Reading a nanobody interface on an antibiotic biosynthesis monooxygenase

The starting design is a nanobody that lies across a helix and a neighbouring strand of an antibiotic biosynthesis monooxygenase from Actinomycetes. All structures and binding outcomes here come from computation, not measurement.

Target sequence, possibly a single domain: MYARVSTYEGSAEDYDRGLEKMKSDIVPQVNDMPGCKGILSMVDRSSGRSLSITLWDSEDAMASTREHANRVRSDAAASTGATITNVAEYEVGVAELS

Starting nanobody: QVQLQESGGGLVQAGGSLRLSCAVSGSIFSIQFVDWYRQAPGKQRELVASLFSSGSTDYADSVKGRFTITRDNAKNTVYLQMNSLKPEDTAVYYCHALVGLGPGGRSYPAYWGQGTQVTVSS

Backbone model:
Amino acid sequence: MYARVSTYEGSAEDYDRGLEKMKSDIVPQVNDMPGCKGILSMVDRSSGRSLSITLWDSEDAMASTREHANRVRSDAAASTGATITNVAEYEVGVAELS
Amino acid sequence: QVQLQESGGGLVQAGGSLRLSCAVSGSIFSIQFVDWYRQAPGKQRELVASLFSSGSTDYADSVKGRFTITRDNAKNTVYLQMNSLKPEDTAVYYCHALVGLGPGGRSYPAYWGQGTQVTVSS
């Protein structure tokens, strides 16, 4: 399993304002991409820094979605006033929700 | 070590044109995408144009048909051609890019330029 991690700077208020678009528009788009296994979105309210994590079945699935993910990420950042500071890709060692 | 430097700003009459440049220097392997942002005094920073690694582009509605983002791979430079300029386009313009630092790298840190002033007089 593989992960793409996107980091944003902004305010916690901007993050909250964008949550409805994330749930109604962005999450469904990402979930429909081939090989997607999930998405996490999280915010540090004291700094306004946020992260999103998308999970993928294979390295090939993650790579093939990179351009589409770049478009979605830019659209999301623009709609909230947040800015993208880093994107990084990883192999997942452990993923477990209980 | 990686630096983005904007240039080409200045004073221009309404209806005129300017071409902004964003030169990327330093130890870079690739440019994943480049955005242009602008910020007028007292206003929020807004996204103006995006150029993706595929060559695809997107524009804010306020600039569609007037602004064009292009790239010169040989010079590691991205351009924003601004035509039919309006007083409302007056702002500091910033470039922002995700940059790959080596072959096979999986991290694309973002960098900002220092900005270039564009002033459009009526």

Numbering is sequential along each chain, without an antibody scheme. The nanobody's CDR2 faces the target helix, with F52 against N70, R71 and S74. Its CDR3 follows the target strand, where R106, Y108 and A110 form backbone hydrogen bonds with E89, V87 and T85, respectively. Every change is in the nanobody, and each mutant is compared with the template, the best design so far.

The first mutant combines F52R in CDR2 with R106Q and S107N in CDR3, and predicted binding is reduced. It has no reliable pose. The changes remove an aromatic ring from the helix face, a positive charge and the serine bonded to target N86, but their effects cannot be separated.

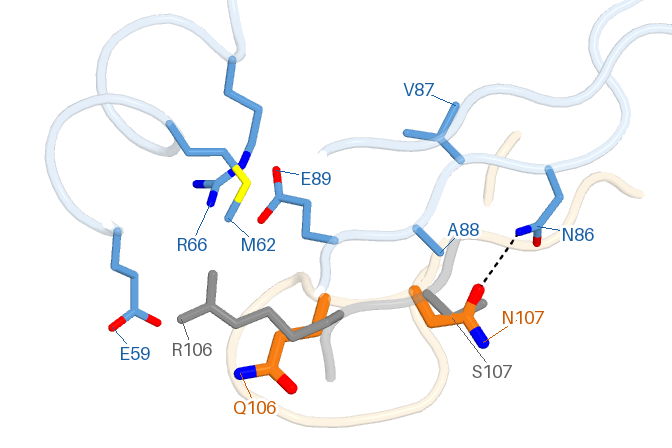
R106Q and S107N near target E59, N86 and E89, with old side chains gray, new ones orange and target residues blue. Each close-up shows one of several predicted models, with close polar atoms joined by dashes; the text follows the consensus of the predictions, so the two can differ.

R106Q alone is also predicted to be damaging, again with an uncertain pose. Arginine forms salt bridges with target E59 and E89, which neutral glutamine cannot replace. That attraction probably outweighs any repulsion from nearby target R66.

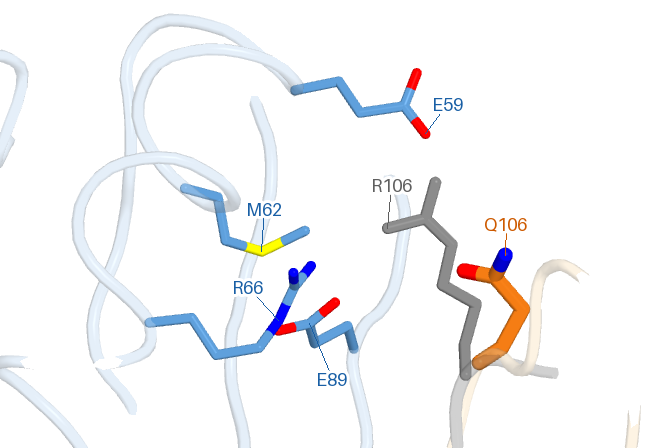
R106Q with target E59, M62, R66 and E89.

With S54F, D58T and R106M, the modelled interface deteriorates sharply and no dependable placement emerges. Position 106 again loses its charge, while CDR2 gives up the serine bonded to target E67 and an aspartate near target D75. Any of these could contribute.

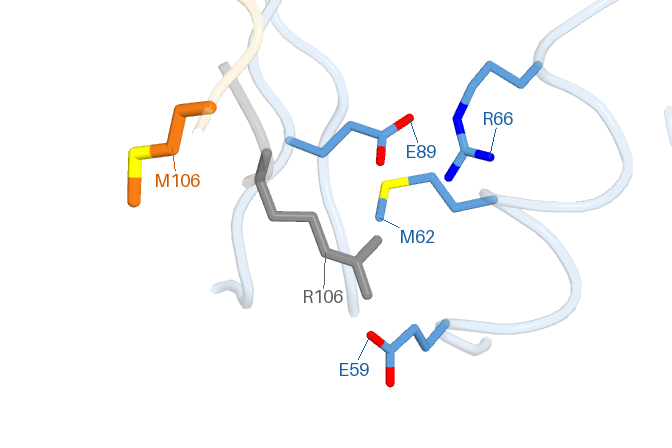
R106M, laid onto the template's pose, with target E59, R66 and E89.

Y108S is predicted to be tolerated, with binding about unchanged, and the template stays. Serine keeps the backbone hydrogen bond to target V87, so the tyrosine ring seems to add little here.

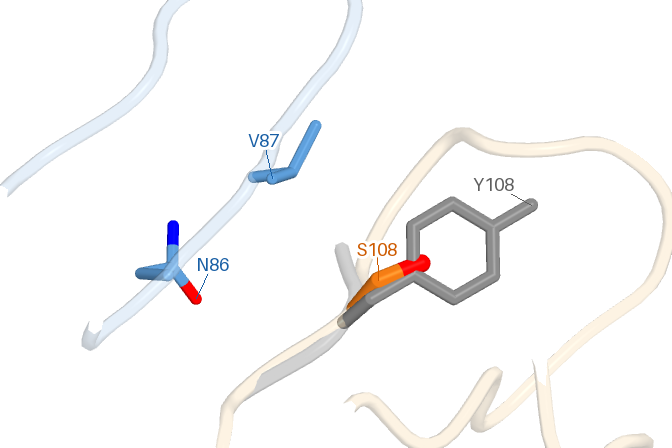
Y108S beside target N86 and V87.

The CDR3 mutant H96W, P109Y and A110Q is expected to be a much weaker binder. In the template, H96 bonds to the backbone of target I84 and A110 fits against T85. Three larger side chains may crowd the strand, though the pose is too uncertain to tell.

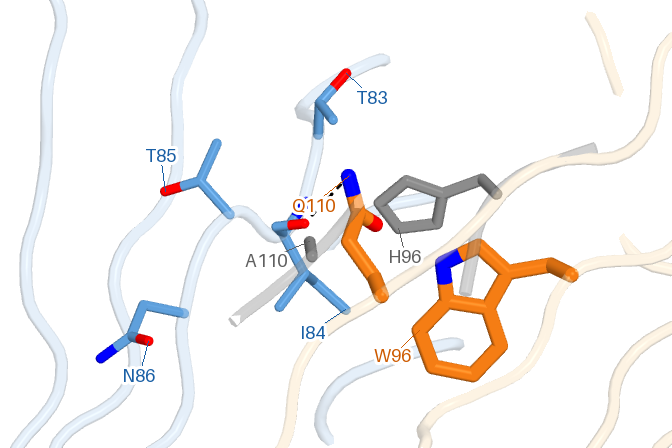
H96W and A110Q along target T83 to N86.

Predicted binding is reduced for Q32Y, L98Q and A110S. Y32 in CDR1 finds no lasting partner, and S110 keeps the backbone bond to target T85. Polar Q98 loses leucine's packing on target I84 and V87, a plausible cost on a hydrophobic patch, and H96 loses its hydrogen bond.

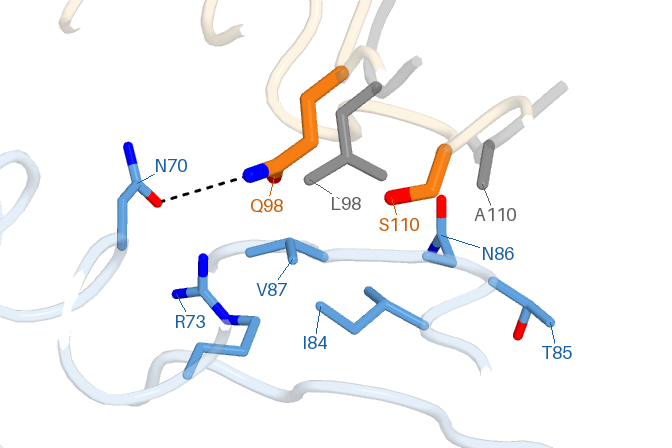
L98Q and A110S near target N70, I84, T85 and V87.

Y108W is predicted to be advantageous. Tryptophan retains the backbone bond and adds packing on target R66, V87 and E89. Its broader ring apparently covers a surface that tyrosine and serine leave unused. This mutant becomes the template.

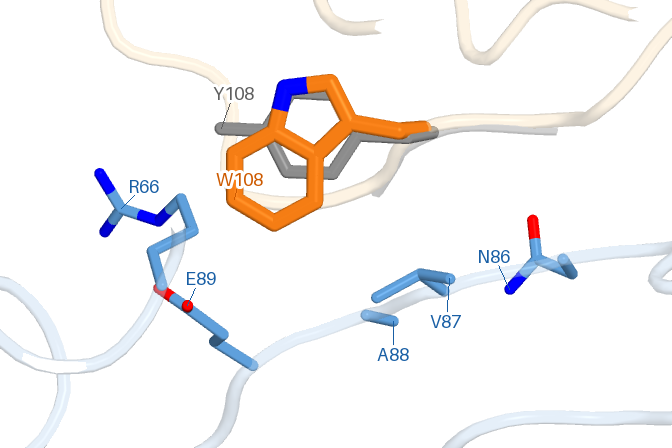
Y108W with target R66, V87 and E89.

V34A, W108Y and A110S together make the modelled interface deteriorate greatly. Position 34 has no steady contact either way, and S110 gains a hydrogen bond to the backbone of target I84. The clearest loss is the tryptophan's packing.

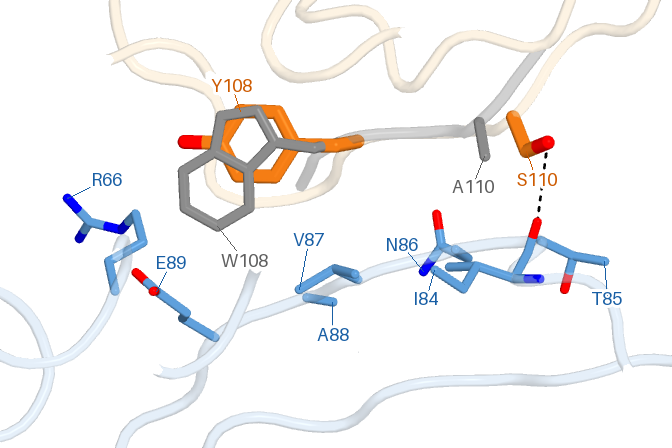
W108Y and A110S with target R66, I84, T85, V87 and E89.

F33M in CDR1 is predicted to be strongly damaging. Phenylalanine rests on target N70 and S74, which methionine only grazes. The nanobody shifts, and its D35 and R45 lose hydrogen bonds, suggesting that the ring helps seat this template.

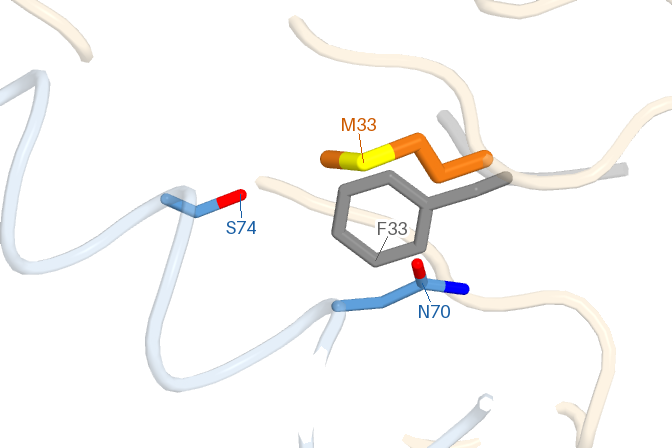
F33M beside target N70 and S74.

For D35I, F52Y and R106K, predicted binding is improved. I35 gives up aspartate's hydrogen bond to target S74, but Y52, with its added hydroxyl, and nearby S50 both now bond to that serine. K106 keeps the salt bridge to target E59, though not to E89. All three changes enter the template, with the credit undivided.

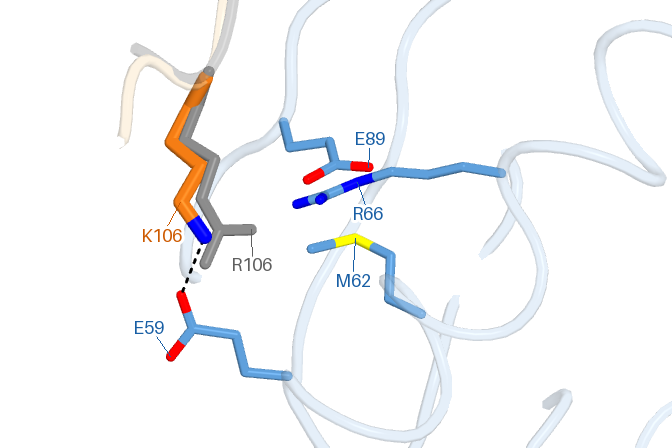
R106K with target E59, R66 and E89.

F33L, L98F and W108Y give what is expected to be a far weaker binder, with no trustworthy pose. Three packing residues change shape together: those facing target N70 and S74, the I84 and V87 patch, and the surface around R66.

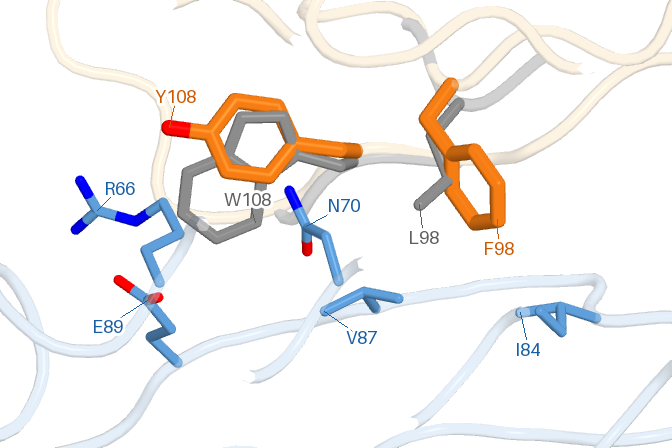
L98F and W108Y near target R66, I84, V87 and E89.

The modelled interface deteriorates with Y52L. Leucine still packs on target E67, N70 and R71, but loses both the packing and the hydrogen bond at S74. Tyrosine's reach and hydroxyl seem to suit this polar helix face.

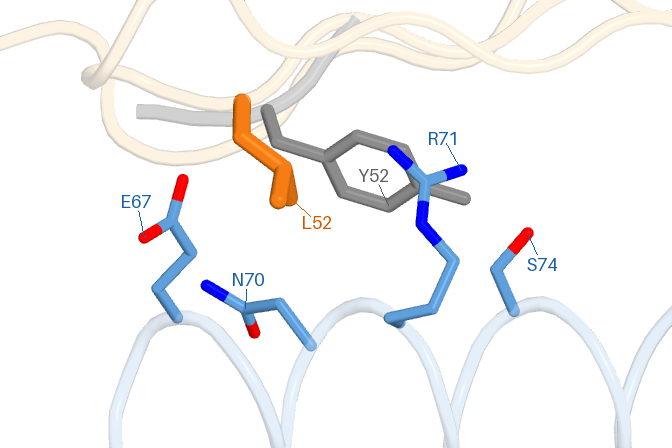
Y52L against target E67, N70, R71 and S74.

W108Y on its own greatly reduces predicted binding. The backbone bond to target V87 survives, but packing on R66, V87 and E89 disappears, and the nanobody's Y52 loses some helix contact. This isolates the value of the larger ring.

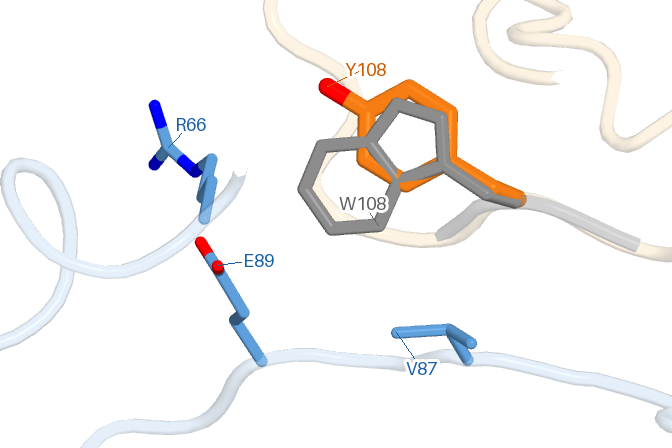
W108Y with target R66, V87 and E89.

The combination F33M, S53M and S107E is predicted to be advantageous and becomes the template. Where serine only brushes the strand, E107 bonds to target N86 and packs on N86 and A88. M33 packs on target N70, I35 now meets S74, and M53 hardly touches E67. F33M hurt in an earlier template, so either its cost depends on its neighbours or the other changes outweigh it.

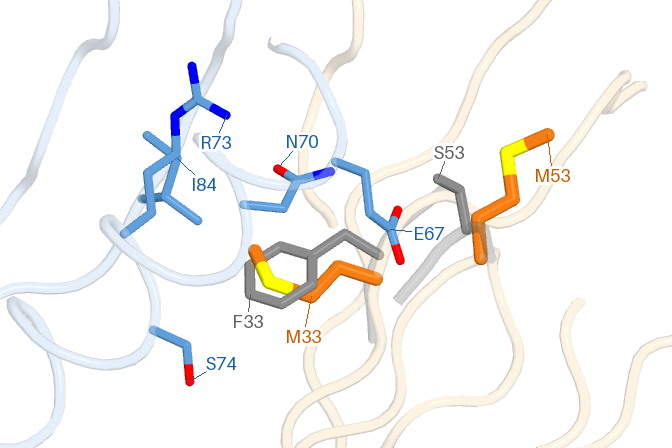
F33M and S53M near target E67, N70 and S74.

I35P, H96Y and P109T are together predicted to be very damaging. P35 loses contact with target S74, and Y96 loses histidine's hydrogen bond and packing at I84. Proline may also distort the nanobody's own strand. A new bond from T109 to target N86 does not compensate.

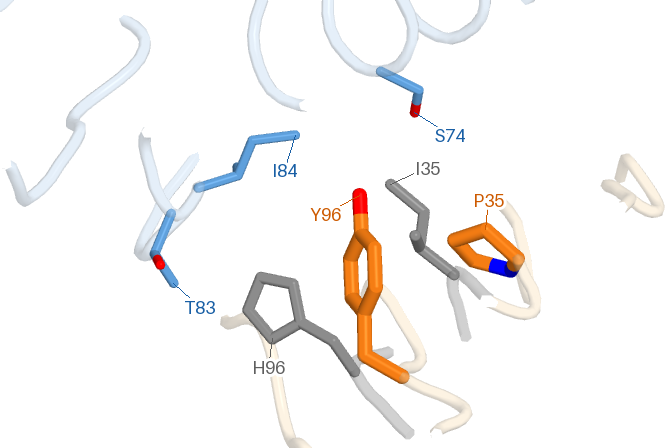
I35P and H96Y near target S74, T83 and I84.

E107P is expected to yield a weaker binder. Proline loses the hydrogen bond to target N86 and the packing on N86 and A88. Neighbouring K106 also loses its backbone bond to target E89, perhaps because the rigid ring reshapes the loop.

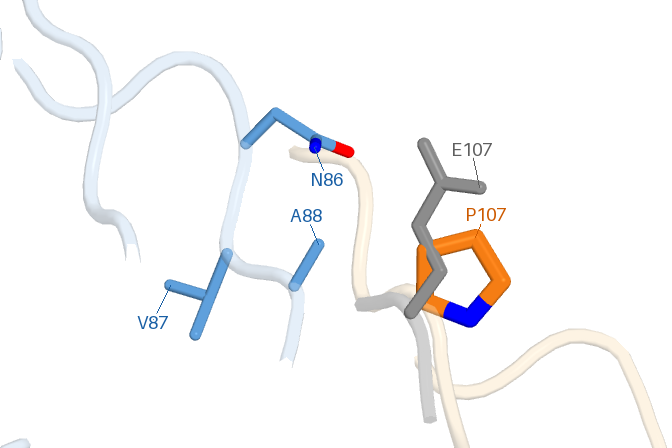
E107P along target N86, V87 and A88.

With Q32S, H96T and E107L, predicted binding is much reduced. S32 gains hydrogen bonds to target N70, but the shorter T96 loses touch with I84, and nonpolar L107 holds A88 without bonding to N86. The losses along the strand appear to outweigh the gain on the helix.

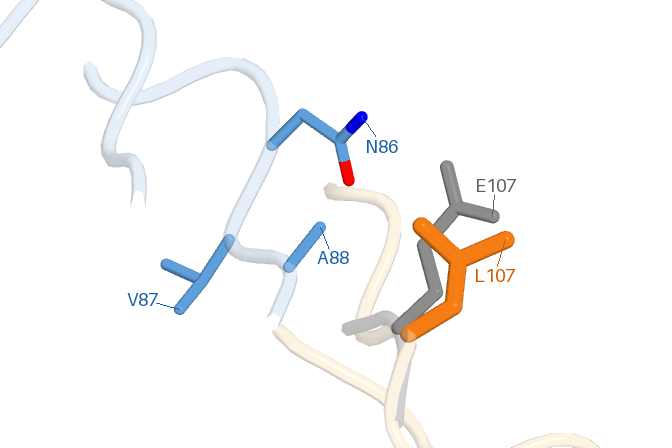
E107L along target N86, V87 and A88.

Y52F, K106R and W108Y restore three starting residues, and the modelled interface deteriorates. F52 cannot hydrogen bond to target S74, and Y108 keeps V87 but loses R66 and E89. R106 preserves the salt bridge to target E59, so the ring changes are the likelier causes.

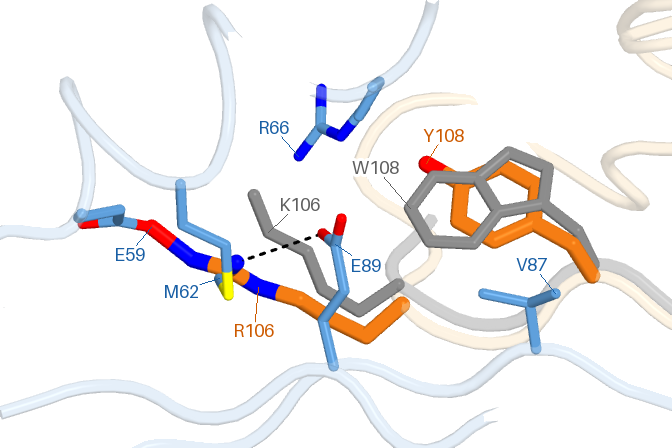
K106R and W108Y with target E59, R66, V87 and E89.

The best design carries F33M, D35I, F52Y, S53M, R106K, S107E and Y108W. Its modelled interface is confident, and its predicted binding is much improved over the start.

Final nanobody: QVQLQESGGGLVQAGGSLRLSCAVSGSIFSIQMVIWYRQAPGKQRELVASLYMSGSTDYADSVKGRFTITRDNAKNTVYLQMNSLKPEDTAVYYCHALVGLGPGGKEWPAYWGQGTQVTVSS

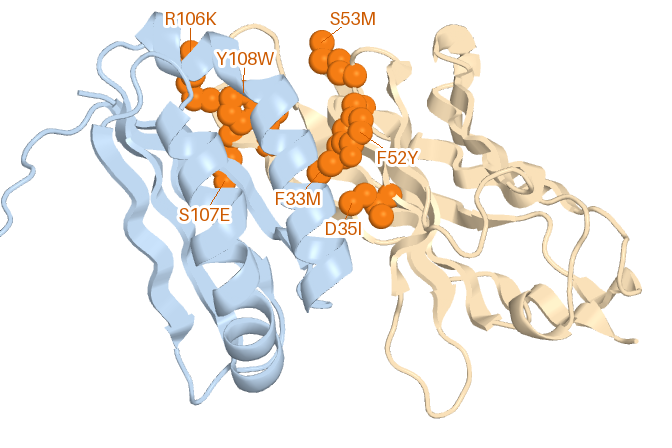
The whole final complex, with the target pale blue, the nanobody pale orange and changed side chains as orange spheres.

On this target, the predictions favor a CDR3 that pairs its backbone with target T85, V87 and E89 and adds well-fitted side chains. The clearest preference is tryptophan at nanobody position 108, covering target R66, V87 and E89. Position 106 favors a positive charge, lysine or arginine, facing target E59, and glutamate at 107 suits target N86 and A88. Histidine at 96, leucine at 98 and alanine at 110 fit the stretch from target I84 to V87, although they are only ever changed in combinations.

On the target helix, the predictions favor tyrosine at nanobody position 52, lying across N70 and R71 and bonding to S74. Nanobody S50 and S54 add hydrogen bonds to target S74 and E67, and D58 pairs with target R71. Position 33 packs on target N70, but methionine there is supported only alongside other changes. The changes to avoid are a smaller ring at 108, a neutral residue at 106, proline at 107, leucine at 52, and any trade of the established strand contacts for an extra hydrogen bond elsewhere.